# Recognition of a Nif11 family protein by an antibody Fv

The target is a Nif11 family protein from Burkholderiaceae: MTEKRKGGPLSNLAAMLGDNPEFRRMVAVRTGRPCETADDARACILERCGITSRADIDHVPEAEAEFHAAFRLPWMRWQREARR

The starting antibody Fv is: VH: EVQLVESGGGLVQPGGSLRLSCAASGFTLSNYDLNWVRQAPGKGLEWVGEIYDKEGGYTTHYAESVKGRFTISRDDSKNSLYLQMNSLKTEDTAVYYCARWDNDYYLIYGEDYNADPWGQGTTVTVSS VL: DIVMTQTPLSLSVTPGQPASISCKSSQSLLDQGGYPQLNWVLQKPGQSPQRLIYEGSNRLSGVPDRFSGSGSGTDFTLKISRVEAEDVGVYYCMQTDGDSTFGQGTKLEIK

This is the structural model for those sequences.
Amino acid sequence: MTEKRKGGPLSNLAAMLGDNPEFRRMVAVRTGRPCETADDARACILERCGITSRADIDHVPEAEAEFHAAFRLPWMRWQREARR
Amino acid sequence: EVQLVESGGGLVQPGGSLRLSCAASGFTLSNYDLNWVRQAPGKGLEWVGEIYDKEGGYTTHYAESVKGRFTISRDDSKNSLYLQMNSLKTEDTAVYYCARWDNDYYLIYGEDYNADPWGQGTTVTVSS
Amino acid sequence: DIVMTQTPLSLSVTPGQPASISCKSSQSLLDQGGYPQLNWVLQKPGQSPQRLIYEGSNRLSGVPDRFSGSGSGTDFTLKISRVEAEDVGVYYCMQTDGDSTFGQGTKLEIK
Repeated sequence: MTEKRKGGPLSNLAAMLGDNPEFRRMVAVRTGRPCETADDARACILERCGITSRADIDHVPEAEAEFHAAFRLPWMRWQREARR
Repeated sequence: EVQLVESGGGLVQPGGSLRLSCAASGFTLSNYDLNWVRQAPGKGLEWVGEIYDKEGGYTTHYAESVKGRFTISRDDSKNSLYLQMNSLKTEDTAVYYCARWDNDYYLIYGEDYNADPWGQGTTVTVSS
Repeated sequence: DIVMTQTPLSLSVTPGQPASISCKSSQSLLDQGGYPQLNWVLQKPGQSPQRLIYEGSNRLSGVPDRFSGSGSGTDFTLKISRVEAEDVGVYYCMQTDGDSTFGQGTKLEIK
């Protein structure tokens, strides 16, 4: 049985973004698939990062890199474009 | 090797036009946002504008000093970036760089793991 | 436009001694996740610019660990713990939160 790893800043950010309807709209636009609930967002993040728990974002370097590239940086662009 | 190379600089009179090219090699241009930066003689760096990648819809933004006179475009099939400069002024005299400075996290795991490439620059002189 | 103000504009340092460069932005550069959109760029004599630091404190690959960035919001610092001869050049802060803008540059020289 693998010990549960504690989430950190990126896991917390991923959860917060998954609760944000505008972030879910961005994910739906970018993936072409519905993303209507926080569970939908969680599933998308886990699948794209190749992990089984959001806590892994803070502990697996490849998952961290993919989270930044596929979610955080596009979200920064999305928000920036909304204010411009 | 990941590389950007500018060309097309030269001497032009005020009010004239010039088109700069930036050829990319060693990476797939369509995955990256791209920037033009210039440096007037003896001065600091000035951002000229940007063009987003394919995913970003190739959206462009321009510094106020060049807006309406300069147009950035890209041709991803030719792995090239362009700067069309119209209504040139003497204050546009500078070395012009093309640069990529995006998505470092993705680059750690991609083919471009060493690079934030800037070209060597091409000189534009606007003078009577 | 976001105005970036650097101090000092010129710095003369004995080899092996530390150097510190300050950059202030006219508005906060933090995104929602707390990642400041602040970069440090070096232009060595006769060379094209190169980025050293992204998101306030992250070194690009190949940048020596004697370079460190810190700060948040509007106040940022680049430190070089022990200046070496190859560190000479002009250092710029650059924000990428809006239309990108540079500080005025800080020329670093060896005494």

Binder residues carry H: (heavy chain) or L: (light chain), and target residues have no prefix. Numbering is sequential along each chain.

The site is almost entirely helical and rich in arginine, including Arg30, Arg72, Arg77, Arg80, Arg83 and Arg84. It also presents nonpolar residues such as Leu10, Leu13, Leu73 and Met76, and several glutamates. Every structure and outcome here reflects a computational model's view of the interface, not a laboratory measurement.

## Round 1

Under H:Gly56 to Asp and L:Ser100 to Asn, predicted affinity rises sharply. The glycine in CDR-H2 only grazes Arg77, whereas aspartate forms salt bridges with Arg30 and Arg77, while H:Asp53 loses its own bridge to Arg77. In CDR-L3, asparagine hydrogen-bonds to Arg80 where serine has no steady partner. Both suit an arginine-rich surface, and either may drive the gain. This variant becomes the current lead.

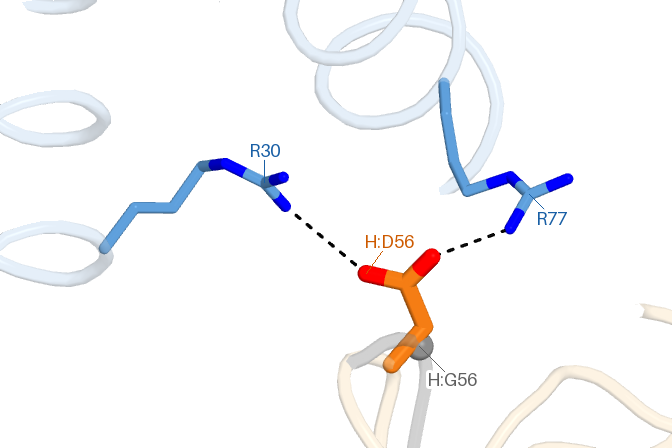
H:Gly56 to Asp beside Arg30 and Arg77, with the old residue gray, the new orange and target residues blue. In every panel, a dashed line is a polar contact in that particular model; the discussion ignores those that don't recur across predictions.

## Round 2

For L:Gln37 to Pro, the predicted outcome is a gain of affinity. Glutamine in CDR-L1 rests against Met76, which proline only brushes, but L:Leu30 now meets Met76 and Gln79. Proline may shape the loop favorably, outweighing losses that include the salt bridge from L:Asp31 to Arg72. The mutation is kept.

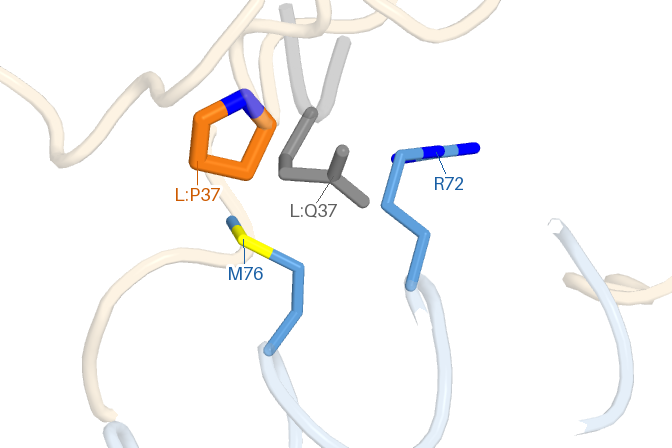
L:Gln37 to Pro, with Arg72 and Met76.

## Round 3

L:Gly98 to Asn is predicted to make the binder neither tighter nor looser than the current lead. This CDR-L3 position trades a backbone hydrogen bond to Arg80 for a hydrogen bond to Arg84. The backbone of L:Asp99 picks up Arg80, which may even the exchange. Glycine stays.

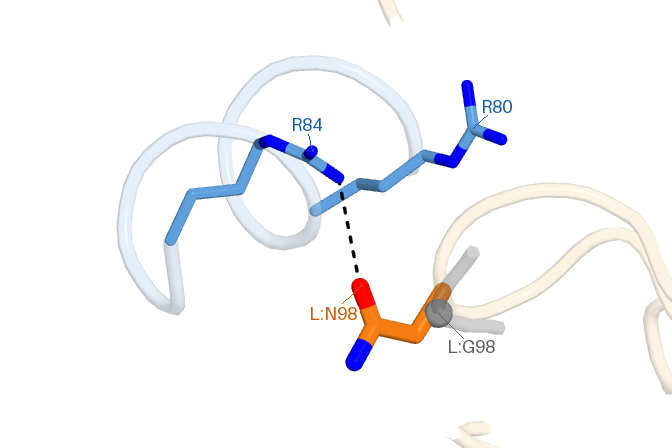
L:Gly98 to Asn, with Arg80 and Arg84.

## Round 4

Computed affinity after H:Asp33 to Glu stands level with that of the current lead. Either acid in CDR-H1 pairs with Arg77, suggesting that this salt bridge tolerates an extra methylene. Aspartate is retained.

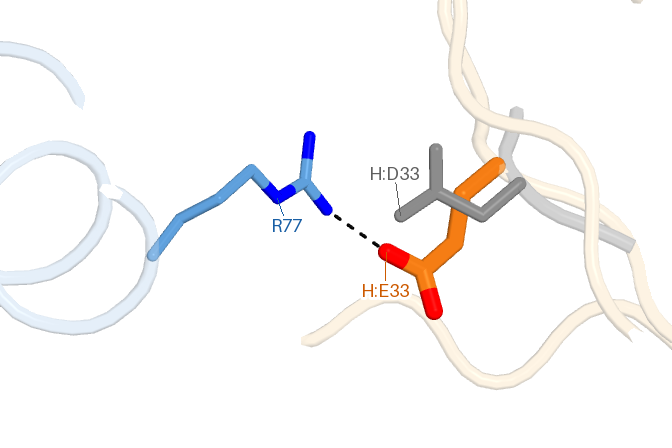
H:Asp33 to Glu beside Arg77.

## Round 5

H:Tyr106 to Phe with L:Tyr35 to Arg is expected to leave the Fv binding less tightly. In CDR-H3, phenylalanine loses the tyrosine's contacts with Ala65 and His68. In CDR-L1, arginine gains a salt bridge to Glu64 but gives up Leu10 and brings positive charge close to Arg72. Lost packing and repulsion could both contribute, and neither mutation is kept.

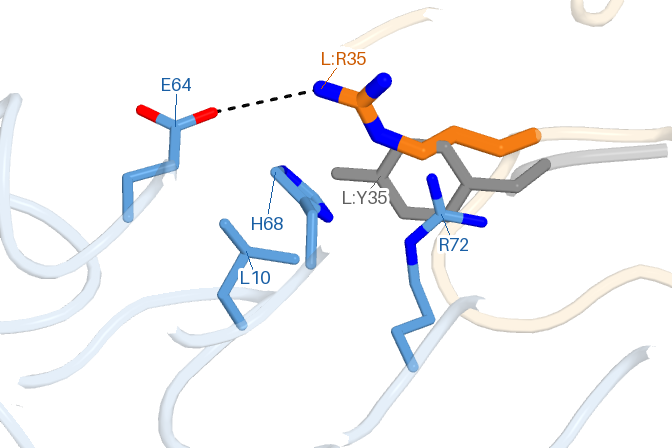
L:Tyr35 to Arg, with Leu10, Glu64, His68 and Arg72.

## Round 6

Predicted affinity for the variant with H:Tyr106 to Lys and H:Leu107 to Ile stays about the same. The original pair covers Ala65, His68 and Ala69; lysine merely skims Ala69, and isoleucine finds no lasting contact. That packing appears dispensable here, which casts suspicion on the light-chain mutation in round 5. The current lead stands.

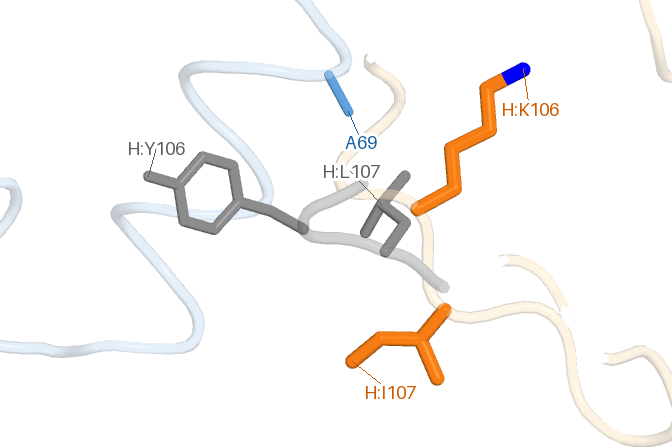
H:Tyr106 to Lys and H:Leu107 to Ile near Ala69, with the old binder overlaid on the new pose.

## Round 7

Under L:Tyr35 to Ile, modelled affinity goes down. Tyrosine spans Leu10, His68 and Arg72, while isoleucine reaches only Arg72, and L:Leu30 parts from Met76. A short, branched side chain apparently cannot replace the broad aromatic ring. Tyrosine stays.

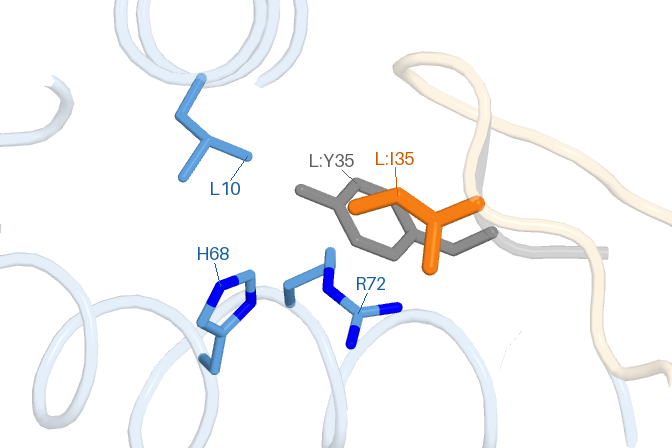
L:Tyr35 to Ile, with Leu10, His68 and Arg72.

## Round 8

For H:Thr59 to Lys, the prediction is essentially no change in affinity. Both residues sit in CDR-H2 at the fringe of Glu81, and lysine forms no salt bridge. H:Tyr52 regains a hydrogen bond to Arg84 while L:Leu30 loses Met76. The mutation is set aside.

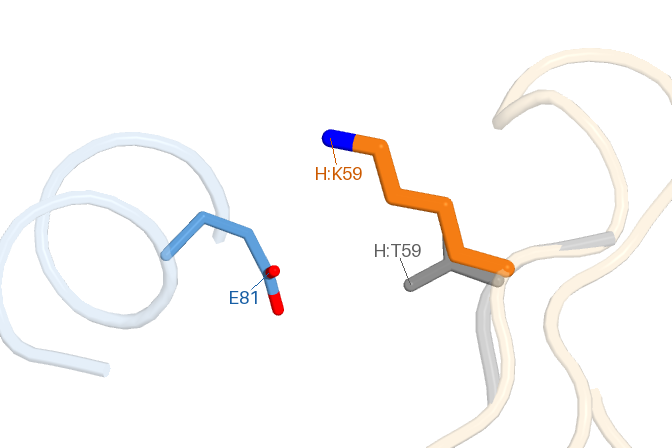
H:Thr59 to Lys beside Glu81.

## Round 9

H:Asp104 to Tyr with L:Pro37 to Met is predicted to make a far looser binder. Both original residues touch the target only lightly. The new CDR-H3 tyrosine engages His68 and Leu73, and methionine lies against Met76. However, H:Asn103 loses Leu73, and L:Leu30 loses Met76 and Gln79. The larger side chains may unsettle their loops, though their effects cannot be separated. Both are dropped.

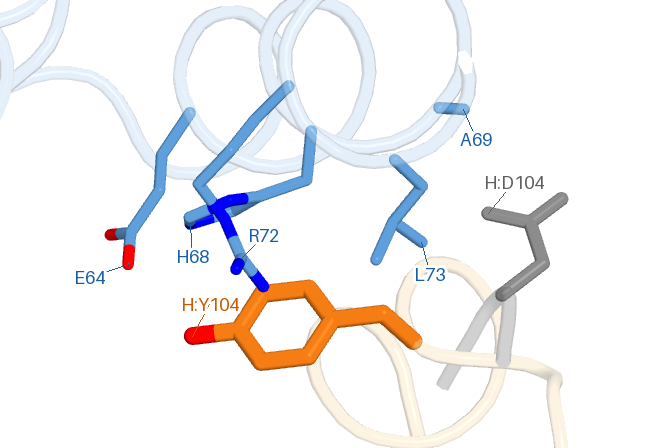
H:Asp104 to Tyr, with Glu64, His68, Ala69, Arg72 and Leu73.

## Round 10

Computed affinity after H:Asp104 to Arg is about level with that of the current lead. Arginine settles against Ala69 and Leu73, which aspartate hardly reaches, while L:Leu30 loses Met76. This position seems to require neither small size nor negative charge. The current lead is unchanged.

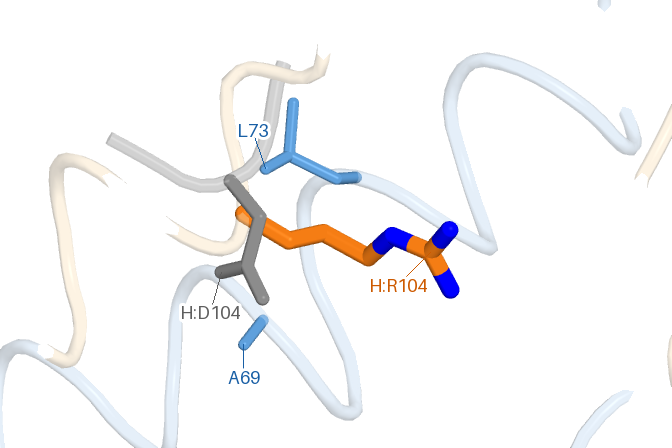
H:Asp104 to Arg, with Ala69 and Leu73.

## Round 11

Together, H:Asp104 to Tyr, L:Tyr35 to His and L:Gly98 to Glu are expected to leave the Fv binding much less tightly. The new tyrosine contacts Ala65, His68, Arg72 and Leu73, but histidine forfeits Leu10 and His68, and glutamate lacks glycine's backbone bond to Arg80. The Fv also shifts on the target. No single cause can be isolated, and none of the mutations is kept.

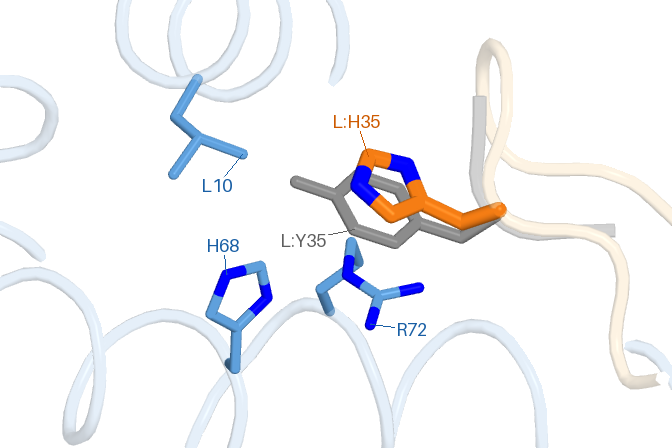
L:Tyr35 to His, with Leu10, His68 and Arg72.

## Round 12

With H:Asp33 to Trp, L:Leu30 to Asp and L:Asn100 to Tyr, predicted affinity falls steeply. The Fv cannot be placed reliably, so its new contacts are unknown. Plausible costs are removing an acid from Arg77, putting charge beside Met76 and disturbing the hydrogen bond to Arg80. The variant is discarded.

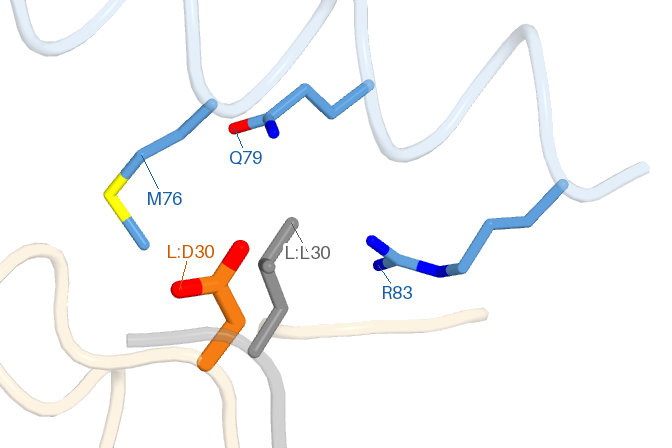
L:Leu30 to Asp, with Met76, Gln79 and Arg83.

## Round 13

Under H:Asn103 to Leu, L:Gln32 to Leu and L:Gly33 to Ala, modelled affinity goes up. In CDR-L1, L:Leu32 exchanges glutamine's Met16 contact and Trp75 hydrogen bond for packing against Leu13 and Met76. Alanine nestles against Pro9 and Leu13, where glycine offers little. In CDR-H3, H:Leu103 loses Leu73, although H:Tyr106 and H:Tyr109 gain contacts and H:Tyr52 bonds to Arg77. Better nonpolar coverage is a plausible explanation, but no mutation is tested alone. All three enter the current lead.

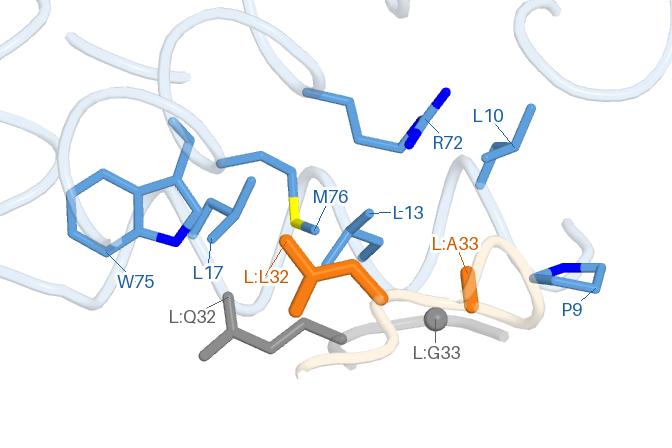
L:Gln32 to Leu and L:Gly33 to Ala, with Pro9, Leu10, Leu13, Leu17, Arg72, Trp75 and Met76.

## Round 14

For L:Leu32 to Glu with L:Asp97 to Arg, the predicted outcome is a large loss of affinity. Glutamate abandons Leu13 and Met76. In CDR-L3, arginine preserves the backbone bond to Arg83 but replaces a salt bridge with neighboring positive charges. Both look chemically mismatched, and neither is kept.

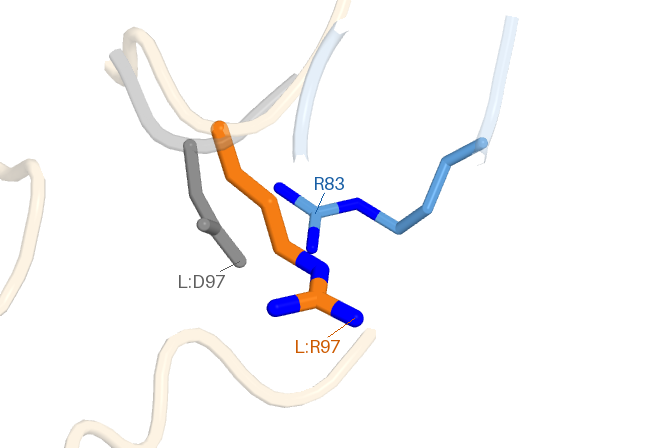
L:Asp97 to Arg beside Arg83.

## Round 15

H:Tyr106 to Phe, L:Leu30 to Ile and L:Asp99 to Tyr are predicted to make the binder much looser. In the current lead, H:Tyr106 now hydrogen-bonds to Arg48 and Glu66; phenylalanine, lacking the hydroxyl, simply rests on Ala65. Isoleucine keeps Met76 and swaps Gln79 for Arg83, while L:Tyr99 touches Arg84 without aspartate's salt bridge. The lost polar interactions may together explain the result. The current lead stands.

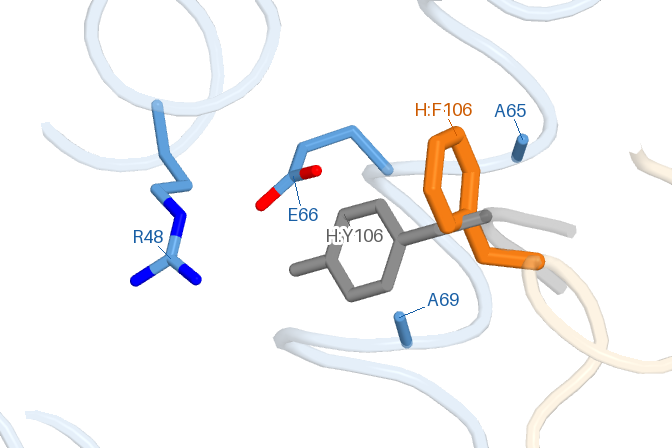
H:Tyr106 to Phe, with Arg48, Ala65, Glu66 and Ala69.

## Round 16

Computed affinity after L:Leu32 to Trp and L:Gly98 to Glu stands far below that of the current lead. Tryptophan adds Leu17, Trp75 and Gln79 to leucine's partners, though L:Leu30 loses Met76. Glutamate gives up the backbone bond to Arg80, which L:Asp99 takes over. These contacts do not readily explain so large a fall. Both mutations are dropped.

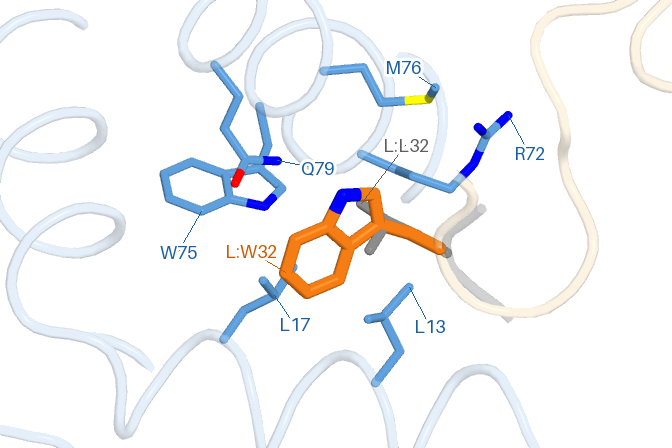
L:Leu32 to Trp, with Leu13, Leu17, Arg72, Trp75, Met76 and Gln79.

## Round 17

H:Tyr52 to Arg, H:Tyr109 to Asn and L:Asp97 to Leu are expected to leave the Fv binding far less tightly. In the current lead, H:Tyr52 in CDR-H2 bonds to Arg77, Arg80 and Glu81, H:Tyr109 in CDR-H3 covers Pro61, Glu64 and Ala65, and L:Asp97 pairs with Arg83. No dependable arrangement emerges for the variant, so lost contacts and repulsion between arginines remain conjecture. It is not adopted.

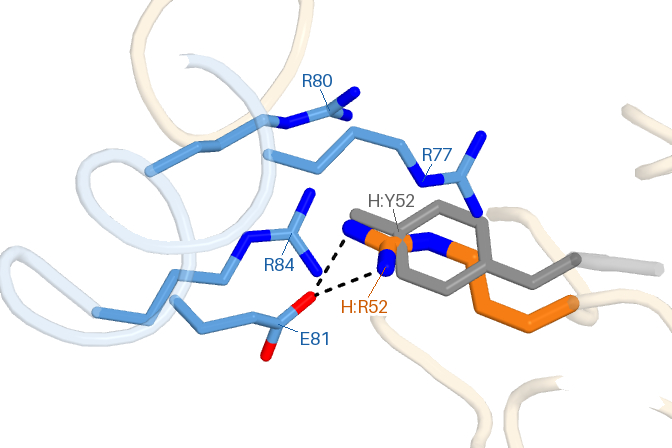
H:Tyr52 to Arg, with Arg77, Arg80, Glu81 and Arg84.

## What the target wants

The best design combines rounds 1, 2 and 13, with a confidently modelled interface and predicted affinity far above that of the start: VH: EVQLVESGGGLVQPGGSLRLSCAASGFTLSNYDLNWVRQAPGKGLEWVGEIYDKEDGYTTHYAESVKGRFTISRDDSKNSLYLQMNSLKTEDTAVYYCARWDLDYYLIYGEDYNADPWGQGTTVTVSS VL: DIVMTQTPLSLSVTPGQPASISCKSSQSLLDLAGYPPLNWVLQKPGQSPQRLIYEGSNRLSGVPDRFSGSGSGTDFTLKISRVEAEDVGVYYCMQTDGDNTFGQGTKLEIK

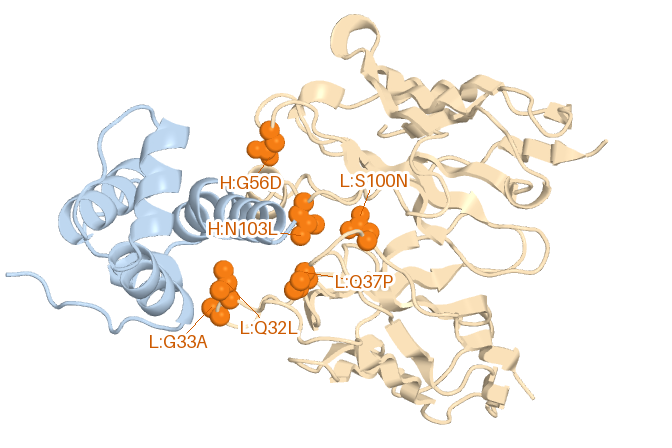
The final complex, with the target pale blue, the binder pale orange and side chains that differ from the start as orange spheres.

The predictions favor acids facing the arginines: H:Asp33, H:Glu55 and H:Asp56 around Arg30 and Arg77, H:Glu50 at Arg80, L:Glu55 at Arg72, L:Asp97 at Arg83 and L:Asp99 at Arg84. H:Tyr52, L:Asn100 and the CDR-L3 backbone add hydrogen bonds to Arg80.

For the nonpolar surface around Leu13 and Met76, they favor small to medium hydrophobic residues: L:Leu30, L:Leu32, L:Ala33 and L:Pro37. Tyrosine is preferred at L:35, and the CDR-H3 tyrosines cover the stretch from Pro61 to Leu73. Positions H:33, H:59, H:104 and L:98 each tolerate a substitution without predicted benefit.

The predictions disfavor stripping acids from their arginine partners, placing positive charge beside Arg72 or Arg83, and putting charge on the CDR-L1 leucines. Tyrosine at H:104, tryptophan at L:32 and glutamate at L:98 also accompany large predicted losses, even where contacts are added. These cautions all come from combined mutations, so each individual contribution remains uncertain.